Designing a Minibinder for Ribosomal Protein L7Ae

The starting design is a helical minibinder of 89 residues that rests its second and third helices against ribosomal protein L7Ae from Eubacterium. All structures and effects on binding described here are computed, not measured.

Target: MNSNISFLGIITKAGKVVSGDESVLDTIRSGKAKLVLVASDASDNTIKKYTDKCSYYKVDIKVVSTKEELGMLTGTSIRAVVAIVDENMANTLKSKIEKV

Starting design: SKAERRRRRMIRQLKRALKYAKKLQGEDLSKKVRKSLKNLIKVIEIALKEDGDDDALEDVKLNTKNYAKQLAKAGKKKAAKKLARIVKD

The two are predicted to dock like this:
């Protein structure tokens, strides 16, 4: 995959990233999540869980990067899932991910 | 070098965009558009404060263009055009 998610670091500093299993689920359910990222090296169960949840609530989801990189960019340890809560930042990040 | 000139140009563009974005806060904007403007100002300030690398500057320019599209949809076409021109490649 030829994606660049370094912009996620700026989104984190702007306070527009939610991380952690329960927090991301709440953000999806409430309609605040504009984009969900799931690490490509997350378990199949984790990927399925968030793919299904995002499909139900009509939230964009991308399976990208690694748990290590997502953790690093969000200022945390290893992180399997994060949500972006700003629409324009989410759209910007999606366009970087979708470049080939 | 070319890379240094490109970087300085992007910094100048974002400084101009920041100044104009702050001026737009005085405009009659919907709650959604005003919230997005506040978020745009925040990411521009972060990129400039950290003396961001070329990728960060490019990403924030793209975010600025996306905000300009939102402005246009909200009927602020002159403001949208000006903001987009400031960050044009």
């Amino acid at each position: 995959m030829n994606s660049n998610i370094s912009f996620l670091g700026i989104i984190t500093k702007a306070g527009k990233v939610v991380s952690g299993d329960e927090s991301v689920l709440d953000t999806i359910r409430s309609g605040k999540a504009k984009l969900v990222l799931v690490a490509s090296d997350a378990s199949d169960n984790t990927i399925k869980k968030y793919t299904d949840k995002c499909s139900y609530y009509k939230v964009d989801i991308k399976v990208v990067s690694t748990k290590e990189e997502l953790g690093m960019l969000t200022g945390t340890s290893i992180r399997a899932v994060v949500a972006i809560v700003d629409e324009n930042m989410a759209n910007t990040l999606k366009s970087k991910i979708e470049k080939v | 070098s070319k890379a240094e000139r490109r970087r300085r140009r992007m910094i100048r563009q974002l400084k101009r965009a920041l100044k104009y974005a702050k001026k737009l806060q005085g405009e009659d904007l919907s709650k959604k558009v005003r919230k997005s403007l506040k978020n745009l100002i925040k990411v521009i300030e972060i990129a400039l404060k950290e003396d961001g690398d070329d990728d960060a500057l490019e990403d924030v320019k793209l975010n600025t263009k996306n905000y300009a599209k939102q402005l246009a949809k909200a009927g602020k076409k002159k403001a949208a055009k000006k903001l987009a021109r400031i960050v044009k490649d």

On the binder's second helix, V43 and I46 cover the target's I10, K13, A14 and M89, while N39 hydrogen-bonds to target D86. On the third, N63 lies against target F7 and T92. Salt bridges join binder K32, E50 and D59 to target E87, K13 and K96, respectively. Each trial edits the running best, initially this design.

Trial 1. The edits are I to L at position 46, which packs against target K13 and A14, and V to N at position 60, which grazes target F7 and I10. With both in the sequence, predicted affinity is lower, and they are dropped. L46 adds contact with target I10, while N60 loses it. A polar amide may suit this greasy neighborhood poorly, but either edit could be responsible.

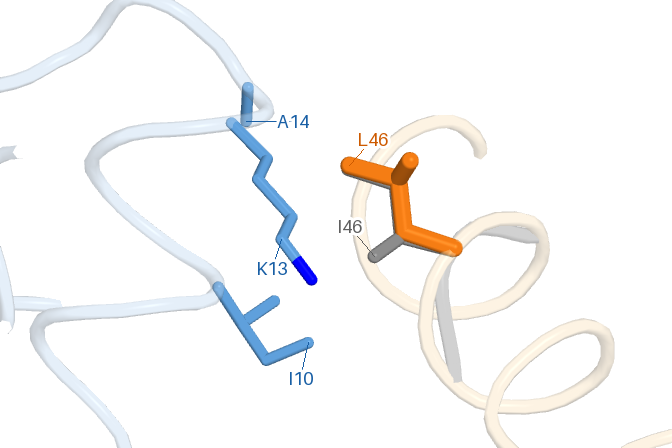
I to L at position 46 beside target I10, K13 and A14, with the old side chain gray, the new one orange and target residues blue. Here and below, any dashes link polar atoms that lie close in one sampled model; the text goes by what most predictions agree on, which may be fewer bonds.

Trial 2. N to I at position 39 replaces a residue touching target D86 and M89, and I to W at position 46 replaces the one against target K13 and A14. The pair sharply reduces modelled binding and is discarded. I39 meets target K16 and M89 but cannot hydrogen-bond to D86. W46 gains no partners, and binder K42, V43 and E50 lose packing, suggesting that the large ring props the helix away.

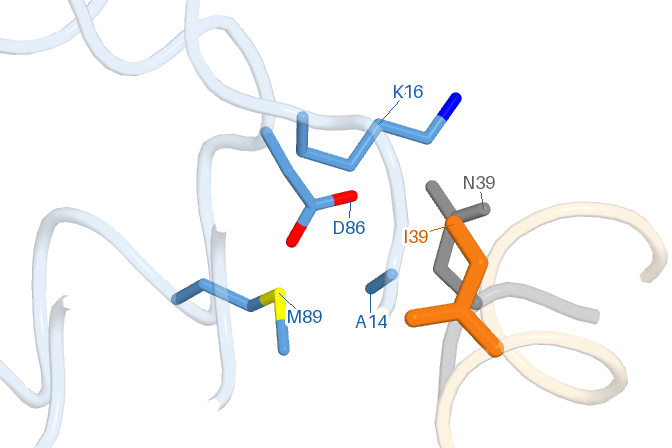
N to I at position 39, with target A14, K16, D86 and M89.

Trial 3. The edit is N to V at position 63, where asparagine packs against target F7 and T92 and hydrogen-bonds to T92 and the M89 backbone. Predicted affinity increases greatly, and this variant becomes the running best. V63 nestles among target F7, N88, M89 and T92, and binder Y67 now reaches target D86 and N88. A compact hydrophobic group probably fits this partly nonpolar hollow well enough to outweigh the lost hydrogen bonds.

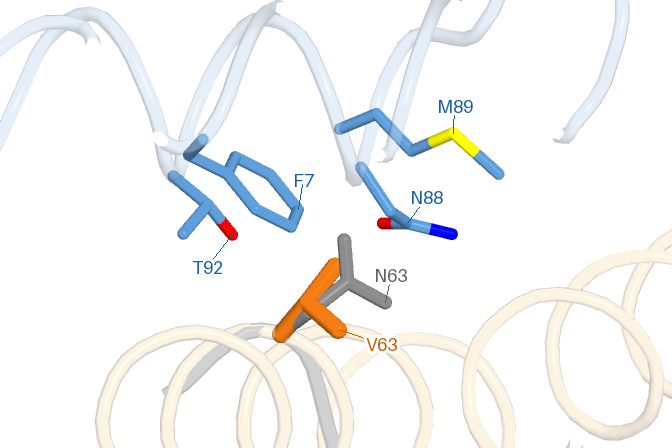
N to V at position 63, with target F7, N88, M89 and T92.

Trial 4. V to T at position 60, at the fringe of target F7 and I10, accompanies Y to R at position 67, which hydrogen-bonds to target D86 and leans on N88. The variant shows much weaker computed binding and is set aside. It has no reliable placement on the target, so contacts cannot explain the loss.

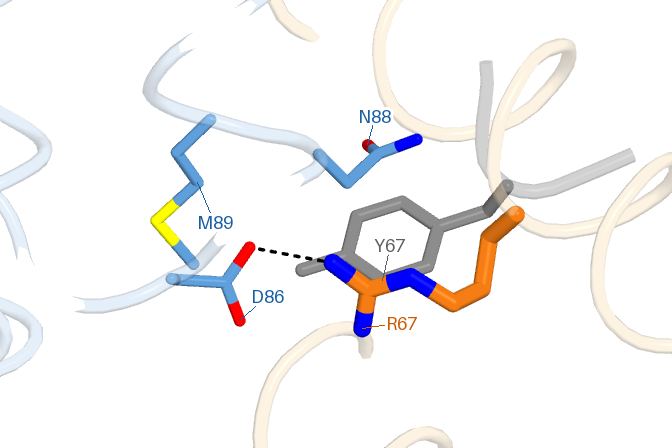
Y to R at position 67, with target D86, N88 and M89.

Trial 5. The edit is V to I at position 63, amid target F7, N88, M89 and T92. Set against the running best, the variant's predicted binding is far inferior, so valine stays. I63 loses target N88, as do binder N66 and Y67. One extra methylene group apparently overfills the hollow and displaces the helix.

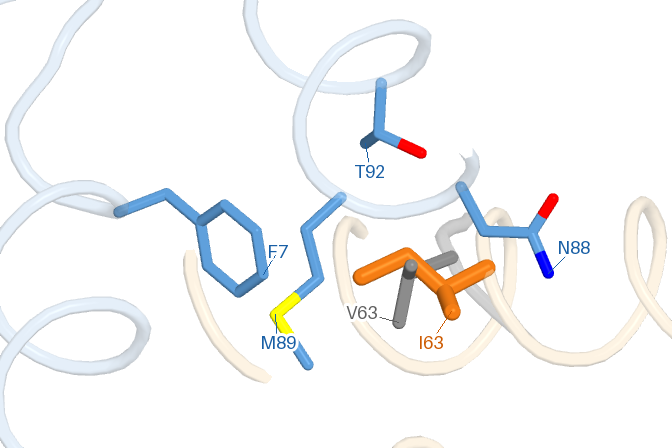
V to I at position 63, with target F7, N88, M89 and T92.

Trial 6. D to E at position 55, which has no lasting target contact, is paired with L to Q at position 62, which packs against target T92. Once both are in place, expected affinity is higher, and the variant becomes the running best. E55 forms a salt bridge with target K96, plausibly through its longer reach, and Q62 still meets T92. Binder Y67 gives up its hydrogen bond, while K32 regains the bridge to target E87 that it lost in trial 3. Neither edit can be credited alone.

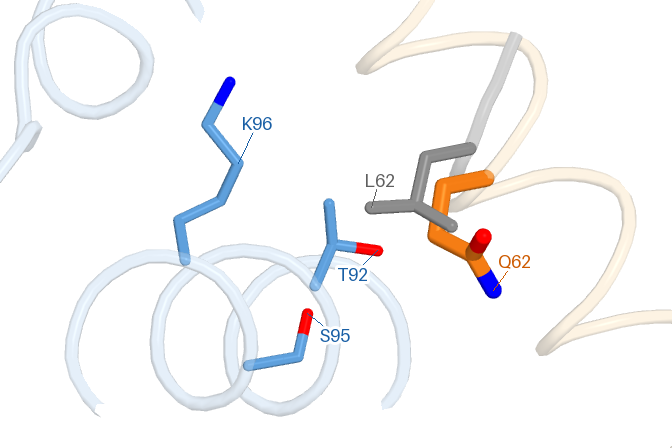
L to Q at position 62, with target T92, S95 and K96.

Trial 7. The edits are A to V at position 47, which makes no regular target contact, and V to S at position 60, which brushes target F7. Together they reduce predicted binding and are not kept. V47 reaches target I10, and S60 still skims F7. As in trial 1, a polar residue at position 60 may cost more than added packing repays.

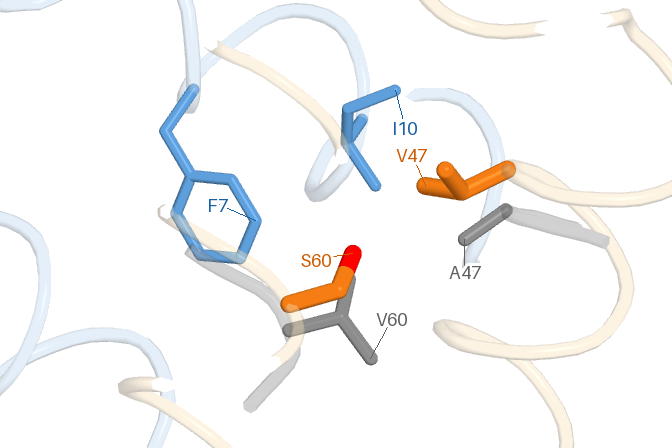
A to V at position 47 and V to S at position 60, with target F7 and I10.

Trial 8. S to M at position 36, just touching target D86 and N88, comes with V to A at position 43, which rests on target M89. Computed affinity decreases steeply relative to the running best, which stands. No dependable bound arrangement emerges. Alanine may leave a gap over M89, or methionine may crowd the polar edge.

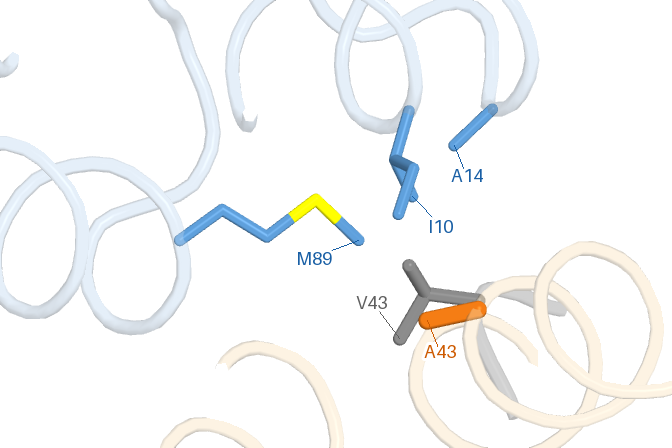
V to A at position 43, with target I10, A14 and M89.

Trial 9. E to L at position 50 alters the loop residue salt-bridged to target K13, and Y to F at position 67 alters a ring that now only grazes target N88. The variant shows improved predicted binding and takes over as the running best. L50 lightly touches target I10, and F67 stays at the margin of N88. Binder V43 gains target A14, and binder A56 gains target I10, so closer nonpolar packing may more than replace the salt bridge.

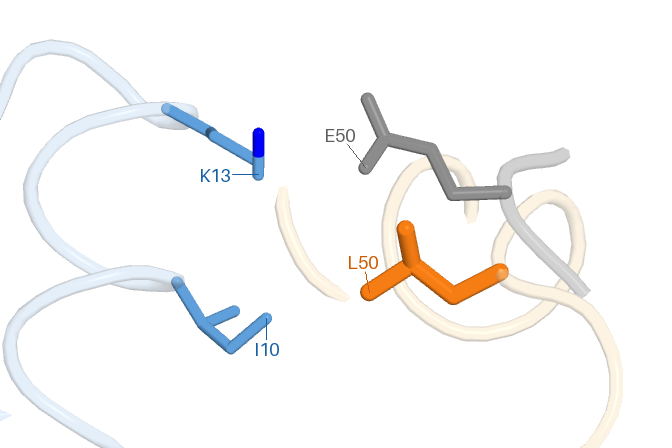
E to L at position 50, with target I10 and K13.

Trial 10. The edits are V to T at position 43, against target A14 and M89, and N to Q at position 66, which hydrogen-bonds to target T92 and the N88 backbone. Beside the running best, the variant's modelled binding is far inferior, and it is dropped. Its position on the target is uncertain. Threonine may bring a hydroxyl into a nonpolar patch, or glutamine may overshoot asparagine's partners.

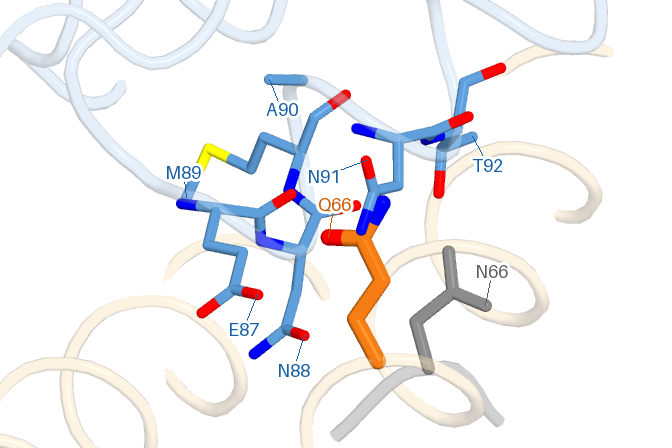
N to Q at position 66, overlaid on the earlier design's pose, with target N88, M89, N91 and T92.

Trial 11. D to A at position 53, a loop site without stable target contact, joins V to L at position 63, which fills the hollow and now hydrogen-bonds through its backbone to target T92. With these edits, predicted affinity is much lower, and neither is kept. A53 remains out of contact. L63 loses T92, and binder N39 loses its hydrogen bond to target K16 and its packing on K16 and D86, suggesting that leucine shifts the whole binder.

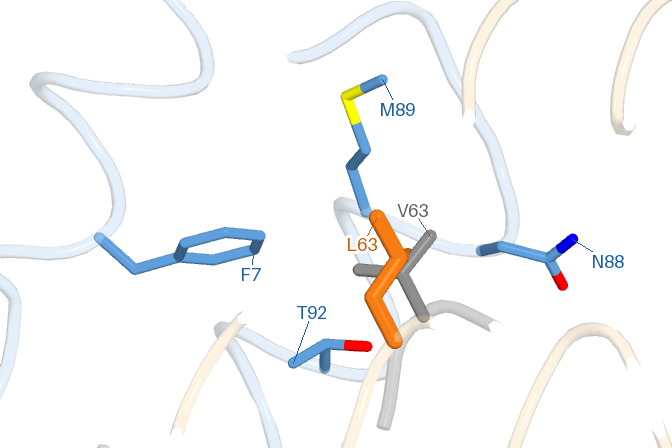
V to L at position 63, with target F7, N88, M89 and T92.

Trial 12. The edit is K to Q at position 32, the salt-bridge partner of target E87. It leaves expected binding about as it was, and the running best is retained. Q32 only brushes E87, and binder K42 gains a hydrogen bond to the target's A14 backbone. The peripheral bridge probably contributes little.

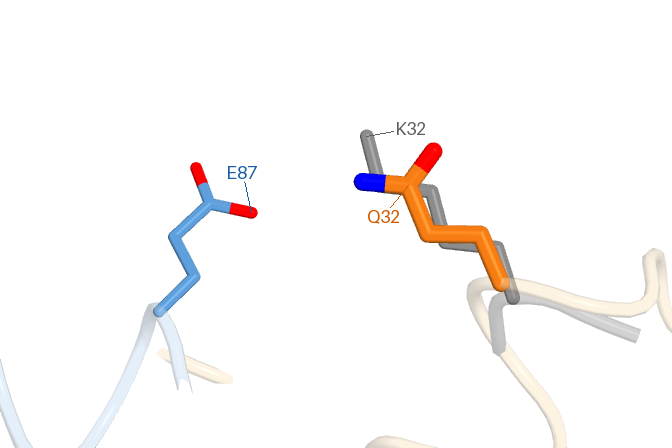
K to Q at position 32, with target E87.

Trial 13. N to Y at position 39, which hydrogen-bonds to target K16 and D86, is combined with V to Y at position 63, in the hollow beside target F7. Predicted affinity decreases markedly, and both are discarded. Y39 packs against target K16 and M89 without either hydrogen bond. Y63 keeps valine's four neighbors but not the backbone bond, and binder V43 slips from target A14 and M89 to I10. The rings seem too bulky for the original fit.

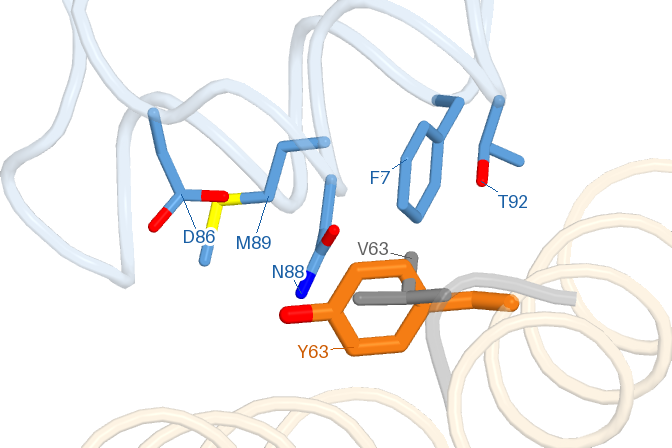
V to Y at position 63, with target F7, D86, N88, M89 and T92.

Trial 14. The edits are Q to I at position 62 and V to L at position 63, both sites that touch target T92. The variant shows reduced computed binding and is not adopted. I62 keeps that contact, but L63 loses it, and binder N39 again loosens from target K16 and D86. The repetition points toward leucine as the cause.

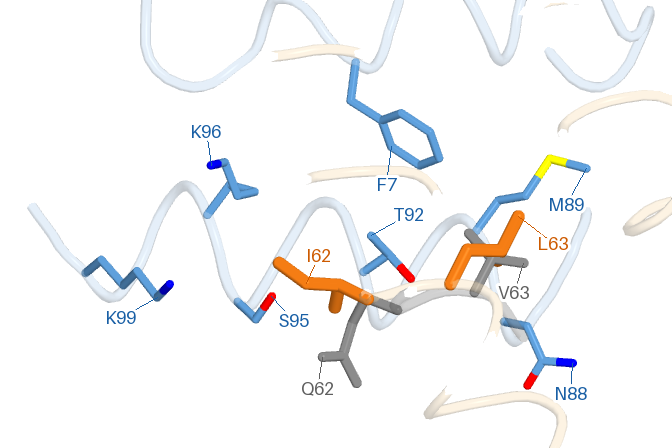
V to L at position 63 and Q to I at position 62, with target F7, M89, T92 and K96.

Trial 15. The edit is Q to N at position 62, against target T92. The variant's predicted binding is practically indistinguishable from that of the running best, so glutamine stays. The shorter N62 hardly reaches T92, implying that this contact matters little.

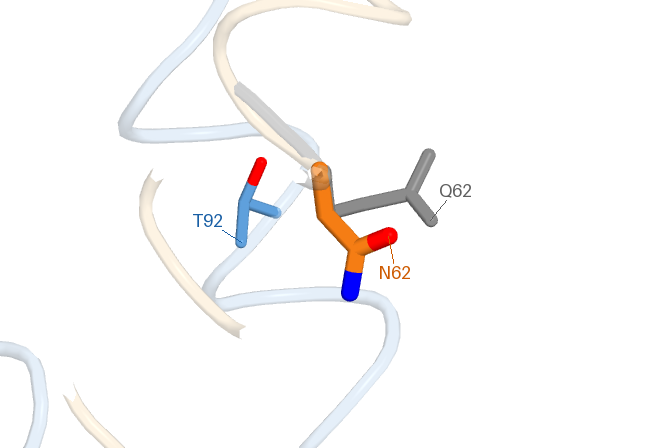
Q to N at position 62, with target T92.

Trial 16. D to N at position 51, a loop residue with no persistent target contact, accompanies V to L at position 63, between target F7 and T92. Once both are present, modelled affinity is much lower, and the running best stands. N51 gains no contact, while L63 and binder N39 lose the same ones as in trials 11 and 14. Although never tested alone, leucine is the likely common cause.

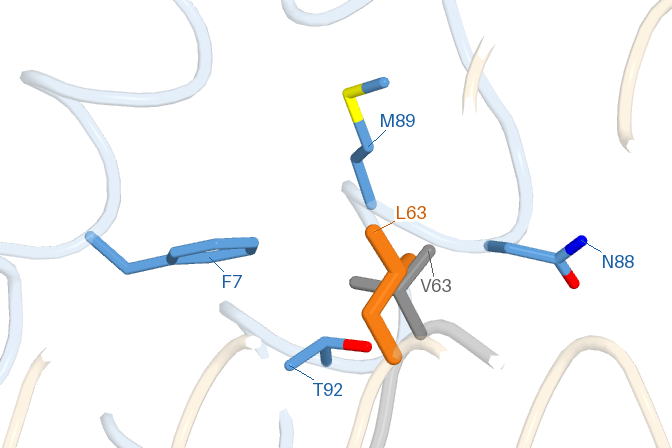
V to L at position 63, with target F7, N88, M89 and T92.

Trial 17. The edit is D to V at position 59, which packs against target F7 and K96 and forms a salt bridge with K96. It greatly reduces predicted binding and is dropped. The variant has no convincing bound position, but valine cannot pair with lysine, so the lost charge is a reasonable explanation.

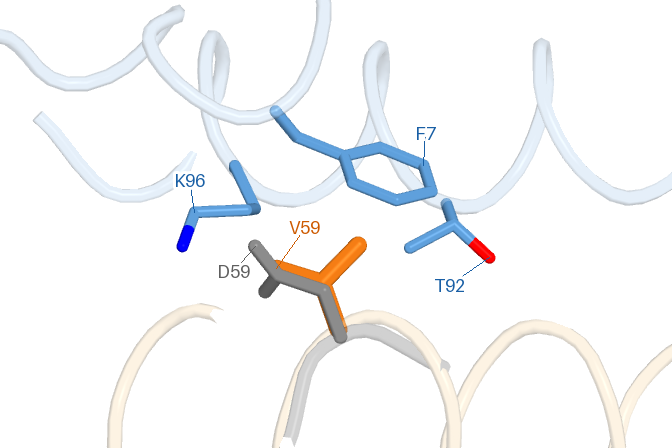
D to V at position 59, overlaid on the earlier design's pose, with target F7, T92 and K96.

The best design overall comes from trial 9 and carries L50, E55, Q62, V63 and F67. Its interface is modelled with confidence, and its predicted binding is far stronger than that of the start.

Final design: SKAERRRRRMIRQLKRALKYAKKLQGEDLSKKVRKSLKNLIKVIEIALKLDGDDEALEDVKQVTKNFAKQLAKAGKKKAAKKLARIVKD

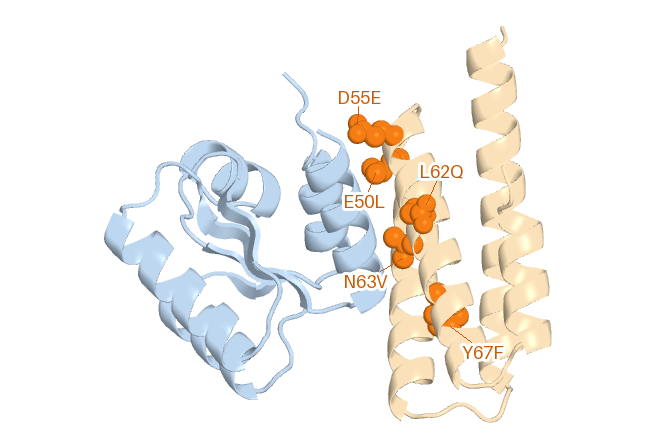
The final complex, with the target pale blue, the binder pale orange and side chains that differ from the start as orange spheres.

The predictions favor a snug hydrophobic center with short polar contacts around it. The clearest preferences are valine at binder position 63, among target F7, N88, M89 and T92, and aspartate at 59, facing target K96, with E55 as a second acidic partner. On evidence from paired edits, they also favor moderately sized nonpolar residues at binder positions 43, 46 and 60, near target F7, I10, A14 and M89. The same evidence supports asparagines at 39, bonding to target K16 and D86, and at 66, bonding to target N88 and T92. Binder positions 32 and 62 tolerate some change, and the salt bridge from 50 appears expendable. The edits to avoid are those that enlarge V63, remove the charge at 59, make 43 or 60 polar, or put large rings at 39 or 46.